Biochemist: The target is an AfsR/SARP family transcriptional regulator from Crossiella equi, and the site mixes arginines, acidic side chains, exposed backbone and small hydrophobic patches. How does a nanobody satisfy so many polar groups and still pack closely? Here are the sequences, numbered sequentially along each chain rather than by an antibody scheme.

Target: MAAQVVRVELLGPVRAWRGDTELDLGSARRRAVLAMLAVAPGRAVSREELVAGVWGEEPPAAAESSLYTYVSGLRRVLDPARSRWSAGDVLVTAGAGYALRGEAVDCDVSRFTGLRAEARCLAECGNHRAALAAAVAALDLWRGEALSGLSGPFAEQHRSRLVELRLATHEHQAELLLAL

Starting nanobody: QVQLVETGGGLVQAGGSLRLSCAASGRTFSTYDIAWFRQAPGTEREFVALIVWNGGTNYADSVKGRFVISRDNDKNMAYLQMNSLKSEDTAIYYCGAILYSRGGFGYRAEQYQYWGQGTQVTVSS

Structural biologist: All three CDR loops take part. Binder D33 in CDR1 forms salt bridges with target R7 and R111, CDR2 lies against target V5 and D106, and CDR3 spans target strands, loops and helices. The structures and binding effects we discuss all come from prediction, not from laboratory measurement.

Biochemist: What does G56Y do in the binder's CDR2?

Structural biologist: The predicted effect is strongly negative. G56 only grazes target V5 and E103, and with tyrosine there is no reliable pose. The loop may lack room for a ring, or need a backbone shape that glycine adopts easily. The starting design remains the running best.

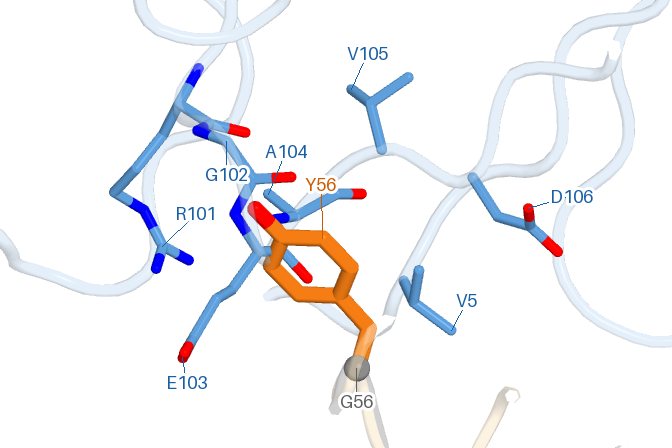
G56Y overlaid on the earlier pose near target V5 and E103, with the old residue gray, the new one orange and target residues blue. Only one of the repeated predictions is pictured each time, with dashes for its possible hydrogen bonds; the discussion ignores those that don't recur across predictions.

Biochemist: And T28K, in CDR1?

Structural biologist: It ranks worse and is dropped. T28 rests against target E118, so lysine might seem a natural partner, but the variant has no trustworthy placement. A nearby opposite charge does not guarantee a salt bridge.

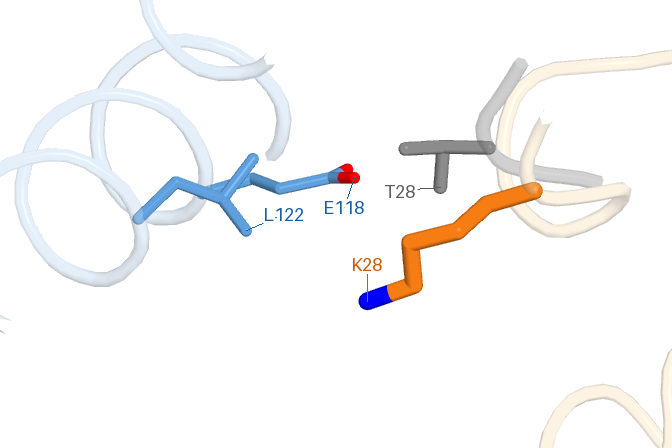
T28K overlaid on the earlier pose beside target E118 and L122.

Biochemist: What about V52L in CDR2?

Structural biologist: That edit is expected to hurt, so valine stays. V52 packs against target D106, while the leucine variant cannot be placed with confidence. The longer side chain may fit less neatly.

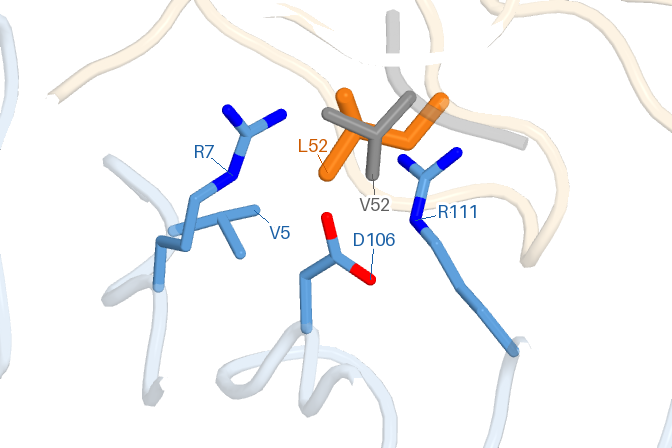
V52L with target V5, R7, D106 and R111.

Biochemist: How does W53N fare, next door?

Structural biologist: It is favored by the calculation and becomes the running best. Tryptophan hydrogen bonds to target D106 and packs against S110 and R111, whereas asparagine keeps just the R111 contact. Lost contacts don't explain a gain, though a small amide may suit this charged surface better than a bulky indole.

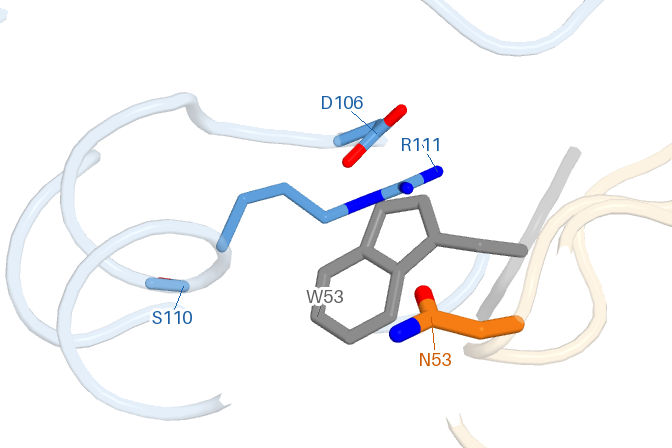
W53N with target D106, S110 and R111.

Biochemist: With N53 in place, what does G103F do in CDR3?

Structural biologist: It ranks far worse and is discarded. The G103 backbone hydrogen bonds to target E9, and with phenylalanine no dependable pose emerges. I infer that this close backbone approach leaves little room for a ring.

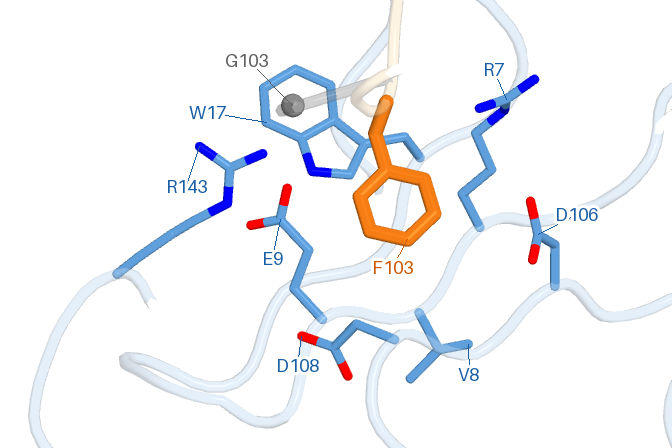
G103F with target R7, E9, W17 and R143.

Biochemist: The next step is T31N+S101P+F105A, across CDR1 and CDR3.

Structural biologist: Together they are expected to enhance affinity, and all three join the running best. T31 leans on target E118, while N31 hydrogen bonds to it and packs against L115. P101 trades serine's hydrogen bonds to target R7 for packing on that residue. A105 gives up the ring's packing on target V5 and R7, stays against G19, and hydrogen bonds through its backbone to R7 and the G19 backbone.

Biochemist: Can we credit any one edit?

Structural biologist: No, and their neighbors change too. Binder Y100 gains hydrogen bonds to the backbone of target V8 and D106, while binder R102, G104 and Y107 lose contacts with target D140, R7 and D20, respectively. The loop seems to resettle as a whole.

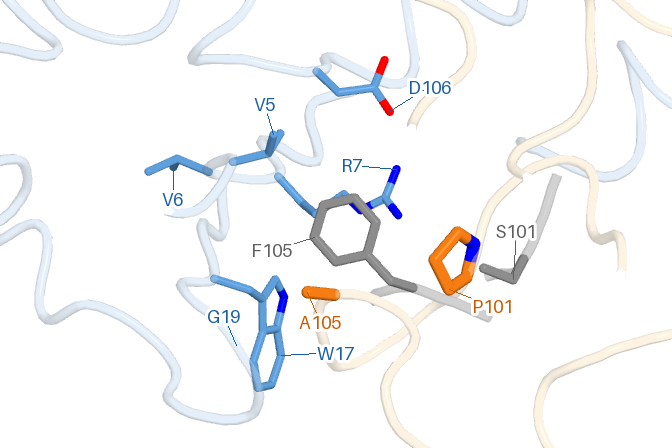
F105A+S101P with target V5, R7, W17 and G19.

Biochemist: What happens with Y107D, further along CDR3?

Structural biologist: The predicted effect is negative, so tyrosine stays. Y107 hydrogen bonds to target Q4 and lies against G19. Aspartate loses both interactions and sits near target D20, where the like charges probably repel.

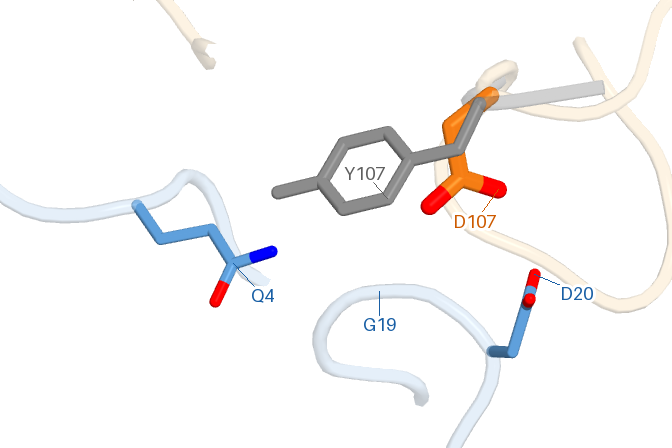
Y107D with target Q4, G19 and D20.

Biochemist: And L99F, in the same loop?

Structural biologist: It is strongly disfavored by the calculation and is not kept. Like leucine, phenylalanine packs against target L115 and A137 and hydrogen bonds through its backbone to R111. The losses lie elsewhere. Binder R102 loses a salt bridge with target D108 and a hydrogen bond to the L141 backbone, and the bond to target R7 shifts from binder A105 to G104. The larger ring may displace the rest of the loop.

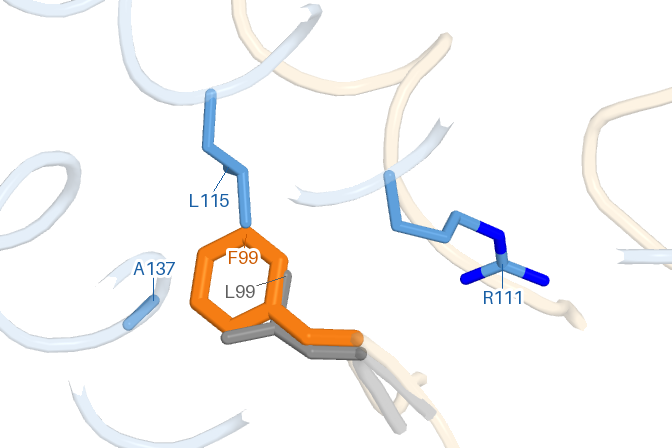
L99F with target R111, L115 and A137.

Biochemist: What about G56H+G103Y+A105Y, across CDR2 and CDR3?

Structural biologist: That combination is expected to hurt badly, and we leave it behind. Before, G56 brushes target V5 and E103, while G103 and A105 use their backbones to bond with target E9, R7 and G19. Afterward there is no reliable pose. Adding rings at these small residues may crowd the interface, but the blame cannot be divided.

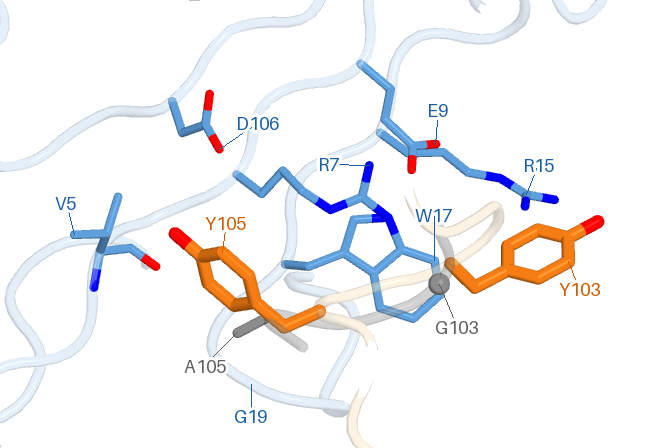
A105Y+G103Y with target R7, E9, W17 and G19.

Biochemist: And L50A+N53V+G103R, in the same loops?

Structural biologist: It ranks far worse, leaving the running best unchanged. L50 scarcely reaches target R7, N53 now hydrogen bonds to target R111, and G103 bonds to target E9. The variant's placement is too uncertain to read. Valine cannot replace the amide's hydrogen bonding, and arginine adds bulk where phenylalanine is already disfavored, but no edit is isolated here.

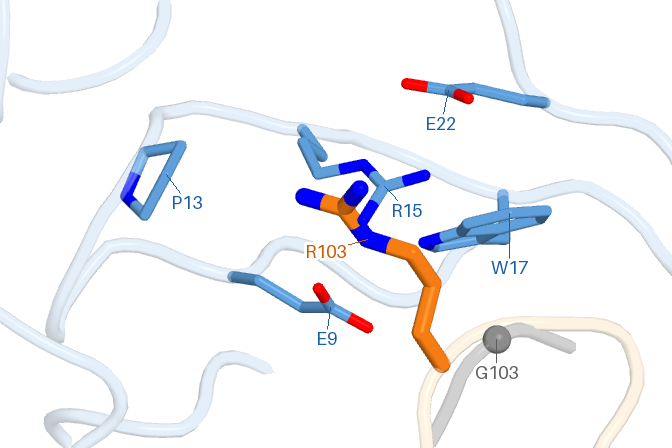
G103R overlaid on the earlier pose near target E9, R15, W17 and E22.

Biochemist: What does Y59N do at the end of CDR2?

Structural biologist: The predicted effect is essentially neutral. Neither residue makes a lasting contact with the target, which fits that result. Tyrosine is retained.

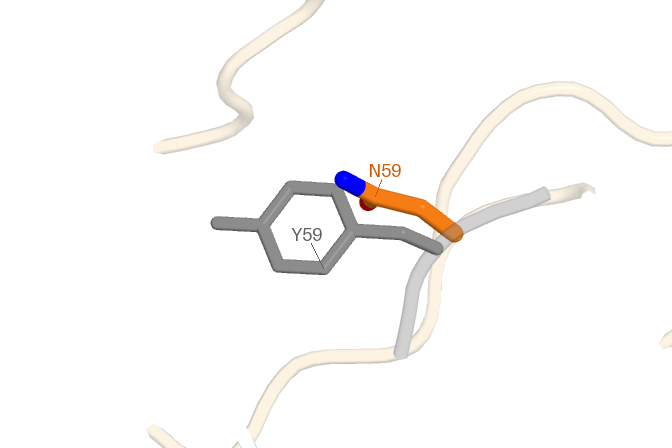
Y59N, with no target residue close enough to be drawn.

Biochemist: How about N58S+A105F+Y107L, in CDR2 and CDR3?

Structural biologist: This step is expected to reduce affinity sharply and is not adopted. N58 packs against target Q4 and hydrogen bonds to the V5 backbone, whereas serine makes no stable contact. F105 spreads over target V5, R7, R18 and G19, and L107 touches G19 and D20 but loses the hydrogen bond to Q4. Binder V52 and Y100 also lose their hold on target D106. The added packing apparently fails to repay those losses.

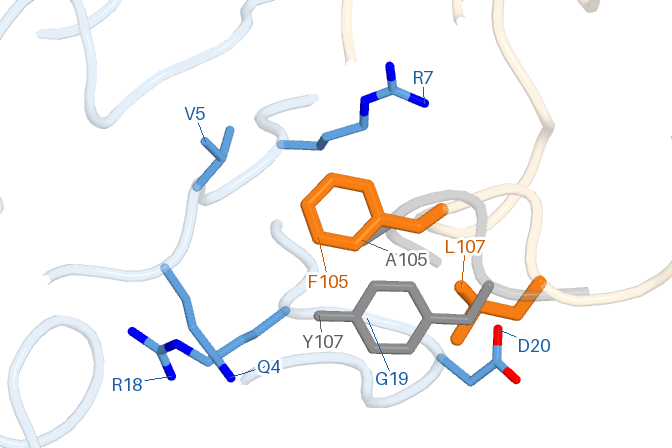
A105F+Y107L with target Q4, V5, R7, R18, G19 and D20.

Biochemist: What does G56D do in CDR2?

Structural biologist: It is heavily disfavored by the calculation, so glycine remains. Its light touch on target V5 and E103 gives way to an uncertain pose. Repulsion from E103 could contribute, but uncharged tyrosine also fares badly, so limited space or backbone shape is the more general inference.

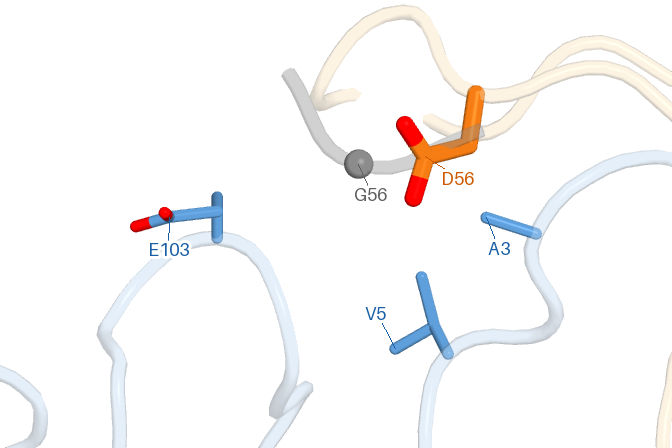
G56D with target A3, V5 and E103.

Biochemist: And N58Y, nearby?

Structural biologist: The predicted effect is very negative, and asparagine stays. Tyrosine preserves the packing on target Q4 and the hydrogen bond to the V5 backbone, and adds packing on V5. Yet binder V52 loses target D106, and binder Y100 and A105 lose contacts with target R7. The ring may fit locally only by shifting the rest of the binder.

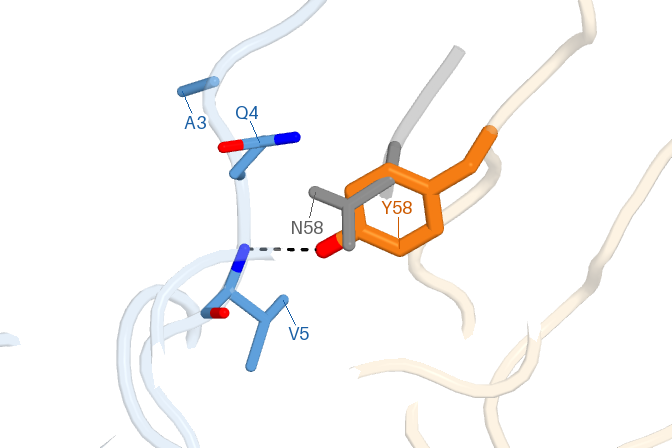
N58Y with target A3, Q4 and V5.

Biochemist: What about N54H, also in CDR2?

Structural biologist: It ranks about the same and is not carried forward. N54 hydrogen bonds to the backbone of target G102 and V105. Histidine keeps the V105 bond and packs against target E103 and D106, while binder R102 loses its links to target D108 and L141. Gains and losses seem to cancel.

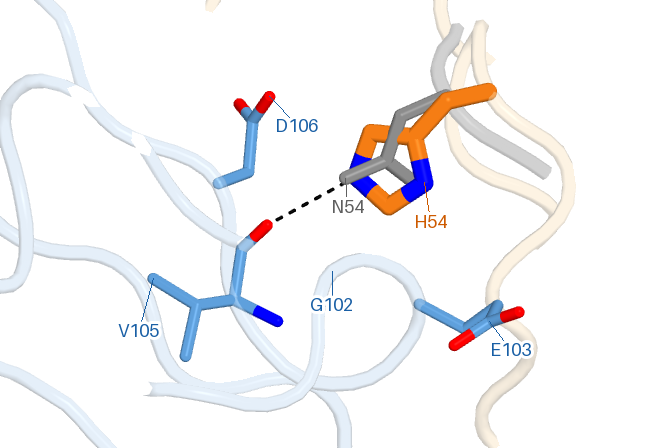
N54H with target G102, E103, V105 and D106.

Biochemist: How does V52L+A105F+Y107L fare, across CDR2 and CDR3?

Structural biologist: It is expected to hurt, so the running best stands. L52 touches target V5 and D106 as valine does. F105 packs more widely but loses alanine's backbone bonds to target R7 and G19, and L107 loses the bond to Q4. Binder P101 and G104 gain bonds to target R7, and binder R102 to D140, but binder Y100 lets go of target V8 and D106. Again, broader packing accompanies a poorer result, with no single edit clearly responsible.

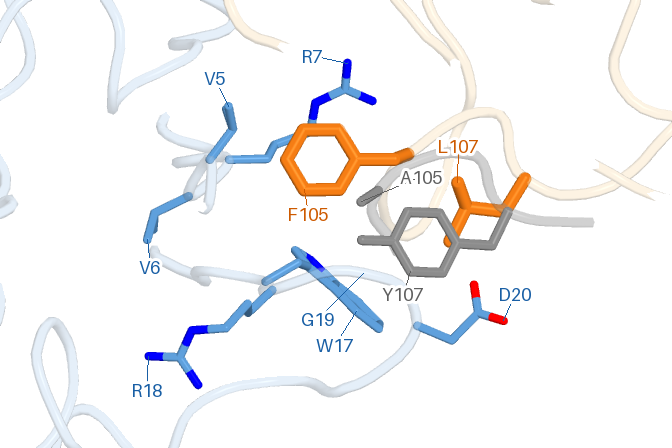
A105F+Y107L with target V5, V6, R7, R18, G19 and D20.

Biochemist: What does Y100F do in CDR3?

Structural biologist: The predicted effect is positive, making this the running best. Y100 packs against target R7, D106, C107, D108, R111 and L141, and hydrogen bonds to the backbone of V8 and D106. F100 keeps only the packing on D106, C107 and D108, and binder G103 loses its bond to target E9. The contacts don't account for the gain. Possibly the hydroxyl costs more to strip of water than its hydrogen bonds return.

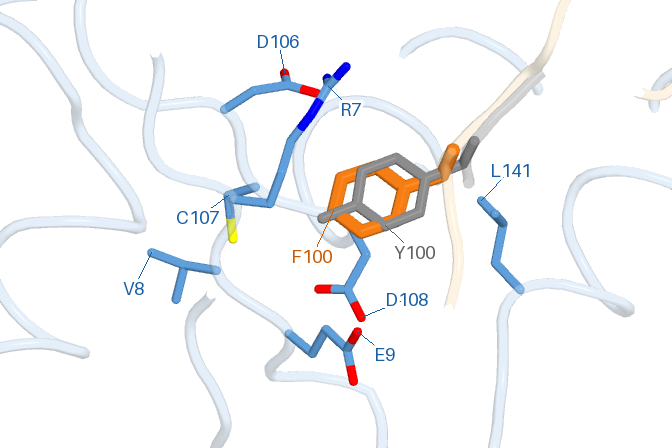
Y100F with target R7, V8, D106, C107, D108 and L141.

Biochemist: And N54T, in CDR2?

Structural biologist: It ranks worse and is set aside. Asparagine's hydrogen bonds to the backbone of target G102 and V105 disappear, and threonine merely skims those residues and E103. Since histidine keeps the V105 bond and is tolerated, reaching that backbone with a polar group seems to matter.

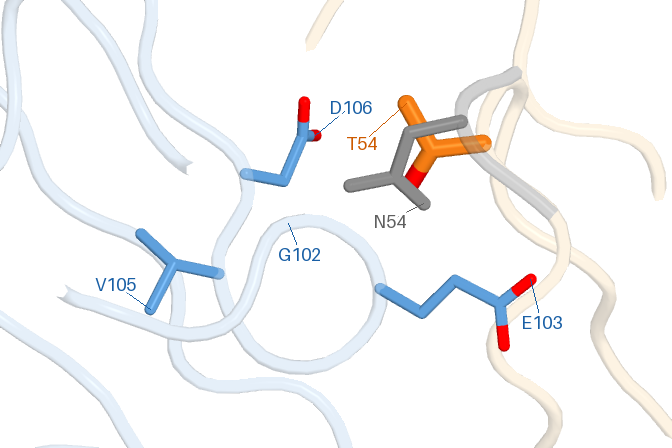
N54T with target G102, E103, V105 and D106.

Biochemist: Which design is best overall?

Structural biologist: The one carrying T31N+W53N+Y100F+S101P+F105A. It ranks far better than the start, and its interface is predicted with confidence.

Final nanobody: QVQLVETGGGLVQAGGSLRLSCAASGRTFSNYDIAWFRQAPGTEREFVALIVNNGGTNYADSVKGRFVISRDNDKNMAYLQMNSLKSEDTAIYYCGAILFPRGGAGYRAEQYQYWGQGTQVTVSS

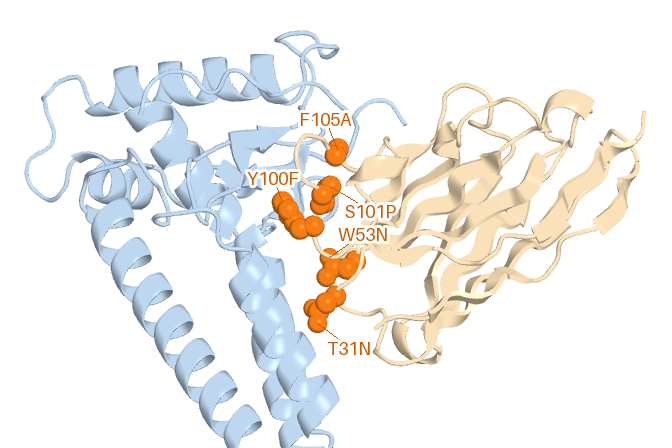
The whole final complex, with the target pale blue, the binder pale orange and side chains that differ from the start as orange spheres.

Biochemist: So what does this target want from a binder?

Structural biologist: The predictions favor compact polar side chains that reach hydrogen-bonding partners: binder N53 at target R111, N54 at the G102 and V105 backbone, and N58 at the V5 backbone. Binder N31 bonds to target E118, and P101 and A105 sit against target R7 and G19, though these three are supported only as a set. Binder D33 pairs with target R7 and R111, and binder R108 with target D20, but neither position is tested.

For packing, the predictions favor binder V52 against target V5 and D106, L99 against L115 and A137, a ring without a hydroxyl at 100 against D106 through D108, and Y107 against Q4 and G19. They favor keeping glycine at binder 56 and 103. They disfavor lysine at 28, leucine at 52, threonine at 54, rings at 58 and 99, and an acid at 107 near target D20. Here an edit is best judged by its modelled effect on the whole interface, since extra local contacts often come with losses elsewhere.